Client: The target is a helix-turn-helix domain from Moraxella. Where does the binder sit on it?

Target sequence: MMDTLAERLKFARKSKSISQAEIANLIEGLSQSAYSQLESGLVKSSSKIVELANLFGVSPTWLATGQGDMYQQNDIFTFKNANSQITHYPSATITQKESISLPFLFGQEDDLEDCFTTLVIGDDMNPVLGHLSTVVVDKRKAPLPIVNGMIYAIVYHDRILCRYLRQNINNTIQIYSELDKQGDTLPADEFFNRYQIMGGVIYHIQSHQWQ

Starting 75-residue minibinder: SSYEIYIYKRPKNPGSPWIKLAIKIEPVDSDTLKVEVKDENGKILYEDYYDKSIKIIVFEVEDIRVPLIIPDLKN

Predicted structure:
């Protein structure tokens, strides 16, 4: 039924009871004739897809492709109040951090307040976490009990390190890595004297740019 | 040009392999970026369009929100 952009545009416009002339008045750079060509199928794409989706109150992904829910509400094309901030540690040290304001692109929940990002410095967690990859750390994963085999961001001498932790029933904590799978095992009191757990690693990210 | 980002999501079971998400970001016009997210089998999990002025996005895939730093893409 709505397999084409033209069909989706027509359906969305009629669902809002908006005329083609009204669209041209509300969207700069899109004439009524240009819109008419999109809705007739003569033109198969538009630089105004996101503006049209916002006008119709529909998802840009649905409008452009037919995929997903027609009525996704948290589209990214409208920059909304950027009240959420996230901390980033660009050198994997607690002394060098940034606070970055984010546009609300998805949802309105407070989960970002519980997360931060940091670079991974060194090869200790290779190949699971590569040197200069970025990790997302969930601060809520700092409370006990420690989840055995989870990767944590911990602080040692102001450095942020990513390590596996294992809490044993004899009240010791093993700190280990991909490079050193035996690692060190410390009484819990000594561990917390030396390290601070910042949170659990929930994602890691690698990027490439192609021509 | 395009920019490719690989996000490895922690599995619910700690011994399981990390879940790979492949993100491709490419311009579709002078003001708009297309973001496409695929699983390791090439299934499209998420596809959306972004204004080029956006430097950091938060998106939700498989019920998890991920803040993502978008690199500065040049035309």
């Amino acid at each position: 039924m709505m397999d084409t952009l033209a069909e989706r545009l027509k359906f969305a416009r009629k669902s809002k009871s908006i005329s083609q002339a009204e669209i041209a008045n509300l969207i700069e750079g899109l004439s009524q004739s240009a819109y008419s060509q999109l809705e007739s199928g003569l033109v198969k794409s538009s630089s105004k897809i996101v503006e049209l989706a916002n006008l119709f109150g529909v998802s840009p992904t649905w409008l452009a492709t037919g995929q997903g829910d027609m009525y996704q509400q948290n589209d990214i094309f409208t920059f909304k109040n950027a009240n959420s901030q996230i901390t980033h540690y660009p050198s994997a040290t607690i002394t060098q951090k940034e606070s970055i304001s984010l546009p609300f692109l998805f949802g309105q929940e407070d989960d970002l307040e519980d997360c931060f990002t940091t670079l991974v410095i060194g090869d200790d967690m290779n190949p699971v976490l590569g040197h200069l990859s970025t990790v997302v750390v969930d601060k809520r994963k700092a409370p006990l009990p420690i989840v055995n085999g989870m990767i944590y961001a911990i602080v040692y001498h102001d450095r942020i390190l990513c390590r596996y932790l294992r809490q044993n029933i004899n009240n010791t904590i093993q700190i280990y890595s991909e490079l050193d799978k035996q690692g060190d095992t410390l009484p819990a009191d000594e561990f917390f004297n030396r390290y601070q757990i910042m949170g659990g690693v929930i994602y890691h990210i690698q990027s490439h740019q192609w021509q | 040009s395009s920019y490719e980002i690989y996000i490895y999501k922690r599995p619910k079971n700690p011994g399981s392999p990390w879940i790979k998400l492949a993100i491709k970001i490419e311009p579709v016009d002078s003001d708009t970026l297309k973001v496409e997210v695929k699983d390791e089998n090439g299934k499209i999990l998420y596809e959306d369009y972004y204004d080029k002025s956006i430097k950091i996005i938060v998106f939700e895939v498989e019920d998890i929100r991920v803040p993502l730093i978008i690199p500065d893409l040049k035309n």

Consultant: Its first strand pairs with the target strand running from Ile202 to Trp210 through backbone hydrogen bonds. All structures and outcomes here are computed rather than measured, so real binding may differ.

Client: The first step puts phenylalanine in place of the binder's Tyr6 and lysine in place of Ile57. Is that worth pursuing?

Consultant: Not for binding, which is predicted to be about the same. Phe6 keeps the backbone bond to target Gln206 and still rests against His208, suggesting the hydroxyl is dispensable. Position 57 makes no lasting contact. The starting sequence remains the working design.

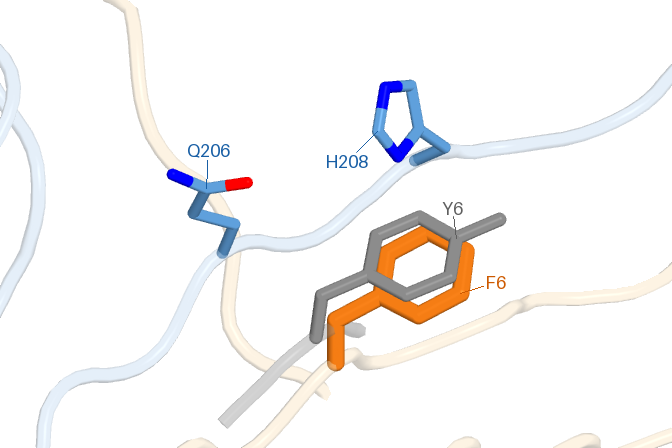
Phenylalanine in place of Tyr6 near target Gln206 and His208, with the old side chain gray, the new one orange and target residues blue. The close-ups each come from a single predicted structure, whose polar contacts are dashed; some don't hold up in repeat predictions, and the text doesn't count them.

Client: What consequence does arginine in place of Asp48 have for binding?

Consultant: Essentially none is predicted, so it is set aside. The binder shifts, but this fourth-strand position has no stable hold on the target with either charge.

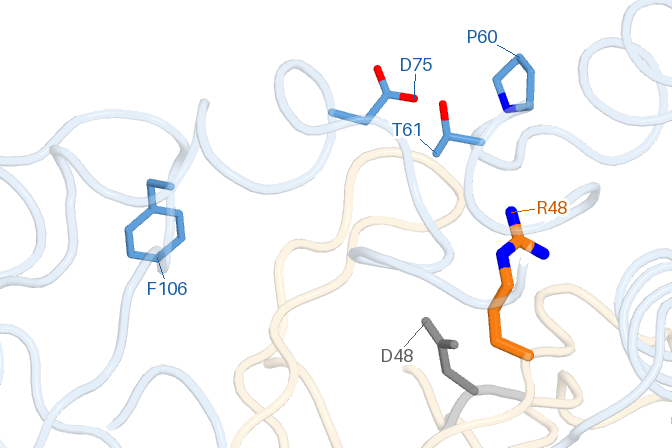
Arginine in place of Asp48, with target Pro60, Thr61, Asp75 and Phe106.

Client: Does tryptophan in place of Glu60 make a tighter or looser binder?

Consultant: Neither, by prediction, so the working design stays. The large ring on the fifth strand only grazes target Asn74 and Gln108, probably burying little surface.

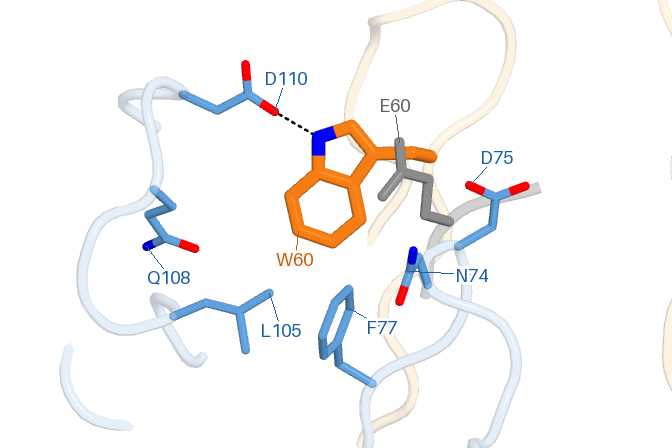
Tryptophan in place of Glu60, with target Asn74, Phe77 and Gln108.

Client: Is glutamate in place of Asp48 worth pursuing?

Consultant: Not for predicted binding, which hardly changes. The replacement lengthens the side chain and keeps its charge, but still finds no consistent partner. It is not kept.

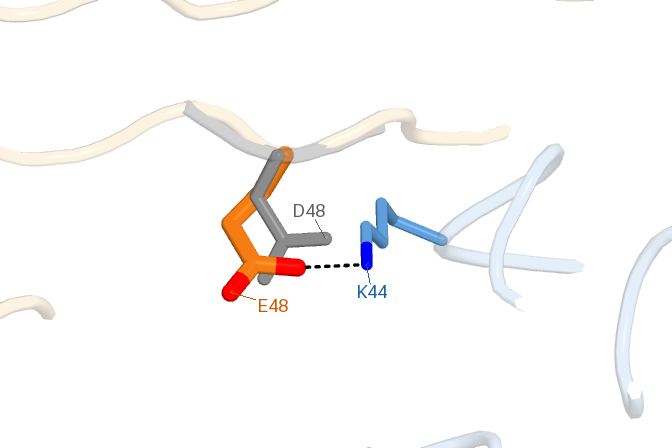
Glutamate in place of Asp48, with target Lys44 and the old binder overlaid on the new pose.

Client: What follows from phenylalanine in place of both Tyr3 and Ile56?

Consultant: Modelled binding stays about level, so neither is kept. Phe3 lies against target Ser207 and Gln209 just as tyrosine does, while Phe56, on the fifth strand, merely brushes target Phe79.

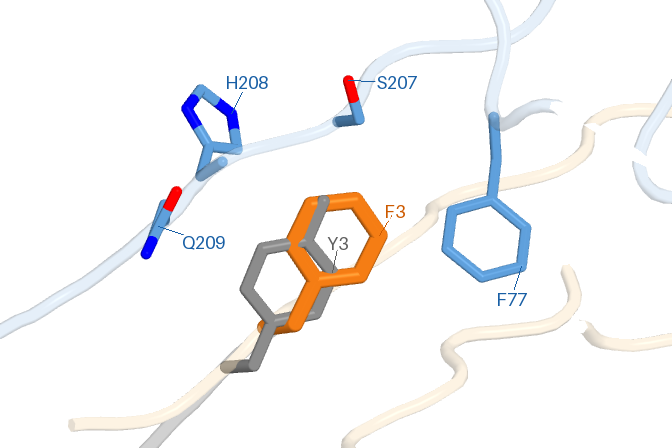
Phenylalanine in place of Tyr3, with target Ser207 and Gln209 and the old binder overlaid on the new pose.

Client: With valine in place of Ile5 and alanine in place of Arg10, is binding tighter or looser?

Consultant: Tighter, in the prediction, and this becomes the working design. Arg10, in the loop after the first strand, sits near the target's similarly positive Lys141. Alanine removes that likely repulsion and keeps the backbone bond to target Ile202, though it gives up contact with Met150. Position 5 still only skims the target, and binder Pro14 settles against target Gly149. Charge relief is a plausible cause, but the two replacements are not separated.

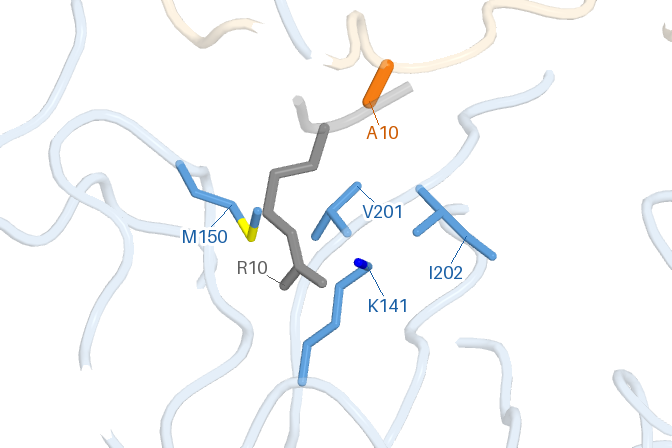
Alanine in place of Arg10, with target Lys141, Met150 and Ile202.

Client: Is serine in place of Tyr8 worth pursuing?

Consultant: Yes, it is predicted to bind better and joins the working design. The first-strand backbone bond to target His204 survives, while the ring's packing there disappears, as does binder Tyr6's against target Gln206. These losses do not explain the gain, but the ring appears unnecessary.

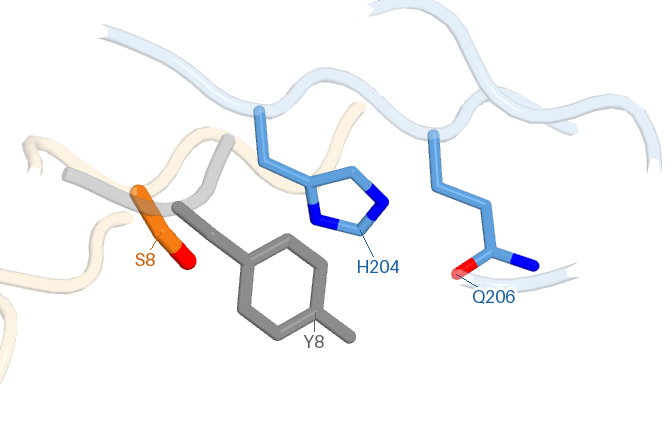
Serine in place of Tyr8, with target His204 and Gln206.

Client: What do methionine in place of Ile7 and glutamine in place of Glu60 do to binding?

Consultant: Little, as modelled, so neither is carried forward. The flexible methionine reaches target Tyr203 as well as Ile205, and Gln60 gains a backbone bond to target Asp75. Extra contacts need not improve a design.

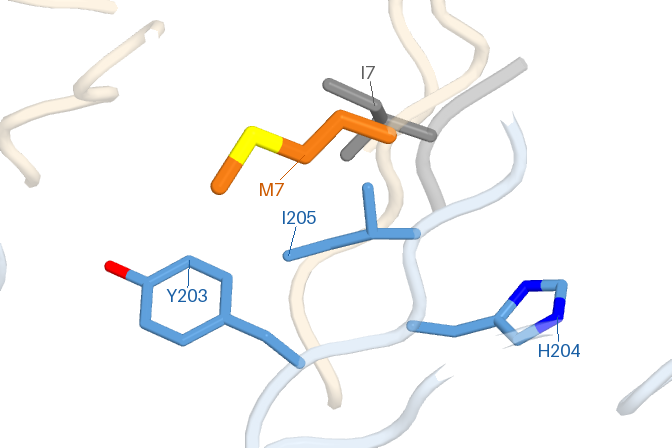
Methionine in place of Ile7, with target Tyr203, His204 and Ile205.

Client: Is the variant with isoleucine in place of both Val5 and Lys9 tighter or looser than the working design?

Consultant: Looser, by prediction, and it is dropped. Ile5 now meets target Phe104, and Ile9 still lies against target Tyr203. However, binder Ser2 moves its backbone bond from target Trp210 to Gln211, which may signal disturbed strand pairing. Either replacement could be responsible.

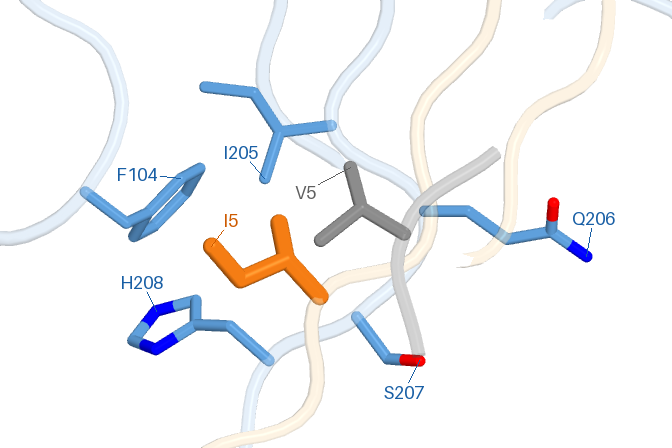
Isoleucine in place of Val5, with target Phe104, Ile205 and Ser207.

Client: Is leucine in place of Lys9, with alanine in place of Val58, worth pursuing?

Consultant: No, it is expected to bind worse. Leu9 retains contact with target Tyr203, and Ala58, on the fifth strand, gains a backbone bond to target Asp75. But binder Ser2 loses its bond to target Trp210, and binder Tyr3 leaves target Ser207 and Gln209. That rearrangement may be the cost.

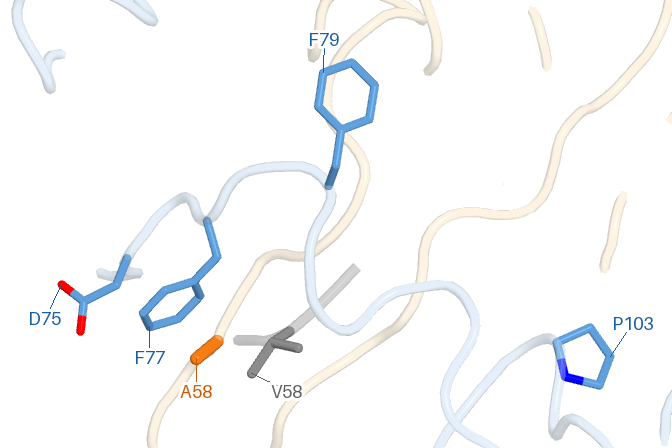
Alanine in place of Val58, with target Asp75, Phe77 and Phe79.

Client: What consequence does lysine in place of Arg65 have?

Consultant: Predicted binding weakens, so arginine stays. This sixth-strand position trades light contact with target Leu105 and Phe106 for light contact with Gly107. The binder shifts, and its Pro67 and Leu73 come away from target Phe104 and Gln209, respectively. Since the charge is preserved, arginine's reach or shape may matter.

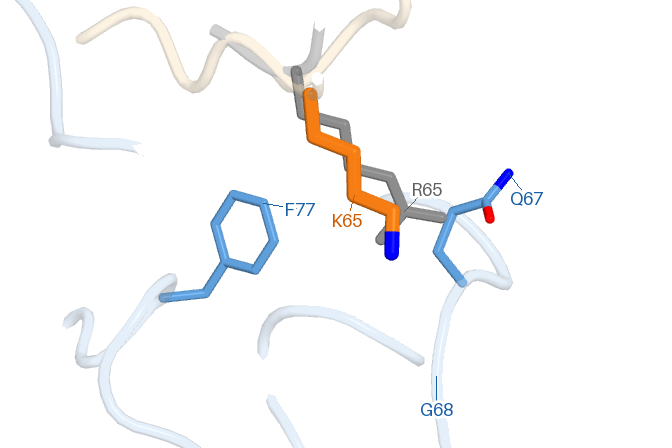
Lysine in place of Arg65, with target Gln67, Gly68 and Phe77 and the old binder overlaid on the new pose.

Client: On the present working design, is arginine in place of Asp48 tighter or looser?

Consultant: Neither; computed affinity roughly matches, and the working design stands. The longer side chain reaches target Gln72 and Asp75, but only glancingly.

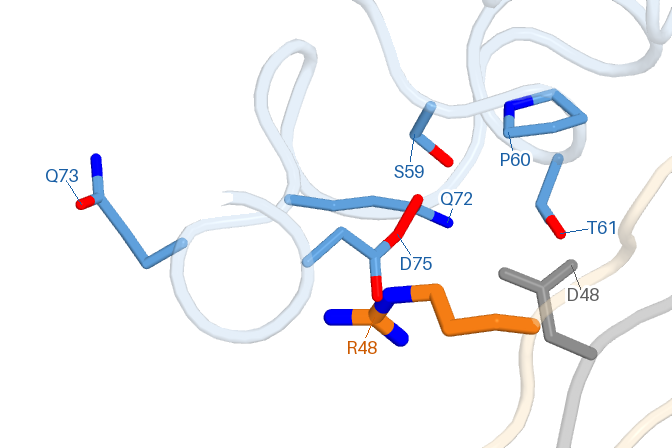
Arginine in place of Asp48, with target Gln72, Gln73 and Asp75.

Client: Is glutamate in place of Lys9, with glycine in place of Asp48, worth pursuing?

Consultant: No, predicted binding is worse. Glu9 still rests on target Tyr203, and Gly48 scarcely meets target Thr61. In the shifted pose, binder Asp31 approaches target Glu51, a possible repulsion, and binder Glu4 loses its packing against target Trp210. Glycine might also loosen the fourth strand.

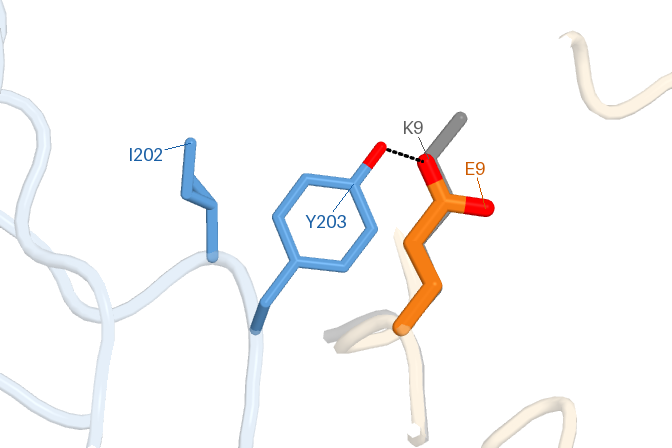
Glutamate in place of Lys9, with target Ile202 and Tyr203.

Client: What happens to binding with alanine in place of Ser2 and tyrosine in place of Lys9?

Consultant: It becomes far weaker in the prediction, so both are dropped. Ala2 keeps the backbone bond to target Trp210, and Tyr9 stays against target Tyr203. Elsewhere, binder Pro14 leaves target Gly149 and Met150, which may contribute, but the contacts do not explain so large a loss.

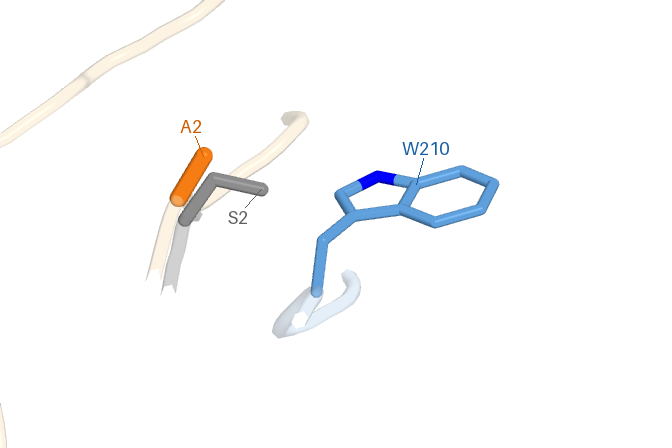
Alanine in place of Ser2, with target Trp210.

Client: With arginine in place of both Asp48 and Pro67, is the binder tighter or looser?

Consultant: Far tighter, as predicted, and both enter the working design. Pro67, on the sixth strand, lies against target Pro103, Phe104 and Leu105, but proline has no backbone NH to donate. Arg67 forms a backbone bond with target Leu105, hydrogen-bonds to the backbone of Ala82 and lies against Phe79. As the binder shifts, its Arg48 meets target Tyr71, and its Thr32 and Tyr49 reach the target's helical Phe11 and Ser15. Because Arg48 alone makes little difference, the gain probably depends on Arg67, though the two may cooperate.

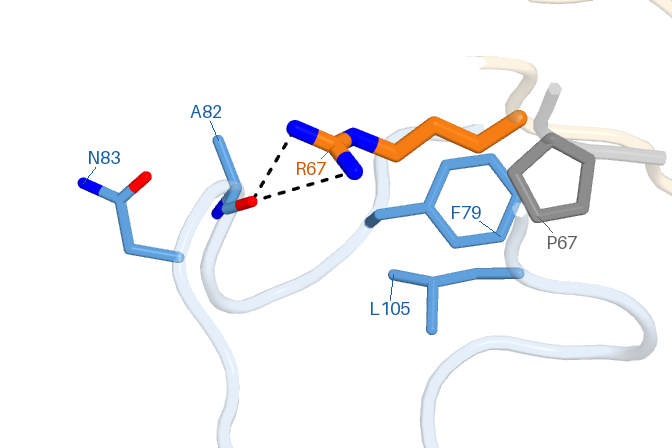
Arginine in place of Pro67, with target Phe79, Ala82 and Leu105 and the old binder overlaid on the new pose.

Client: Which design is best overall?

Consultant: That one, carrying Val5, Ser8, Ala10, Arg48 and Arg67. It is predicted to bind far better than the start, and its interface is modelled with confidence.

Final sequence: SSYEVYISKAPKNPGSPWIKLAIKIEPVDSDTLKVEVKDENGKILYERYYDKSIKIIVFEVEDIRVRLIIPDLKN

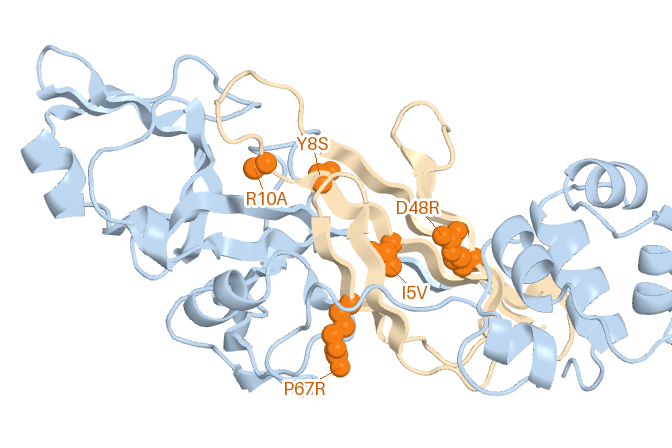
The whole final complex, with the target pale blue, the binder pale orange and side chains that differ from the start as orange spheres.

Client: So what does this target want from a binder?

Consultant: The predictions favor backbone pairing along two stretches. Binder positions 2, 4, 6, 8 and 10 pair with the target from Trp210 back to Ile202. Aromatic rings suit positions 3 and 6, a small serine suits 8, and a small neutral residue appears to suit 10. Binder positions 65, 67 and 69 pair with target Gly107, Leu105 and Pro103, with arginine favored over lysine at 65 and, alongside Arg48, over proline at 67.

Around these, the binder's nonpolar Pro14 and Trp18 cover the target near Met150 and Ile151, while its Arg48, Tyr49 and Tyr50 gather around target Tyr71.

The predictions argue against positive charge near target Lys141 and against disturbing the start of the binder's first strand. They also favor keeping binder Lys9: every variant replacing it fares worse, although each carries a second replacement, so its role remains an inference.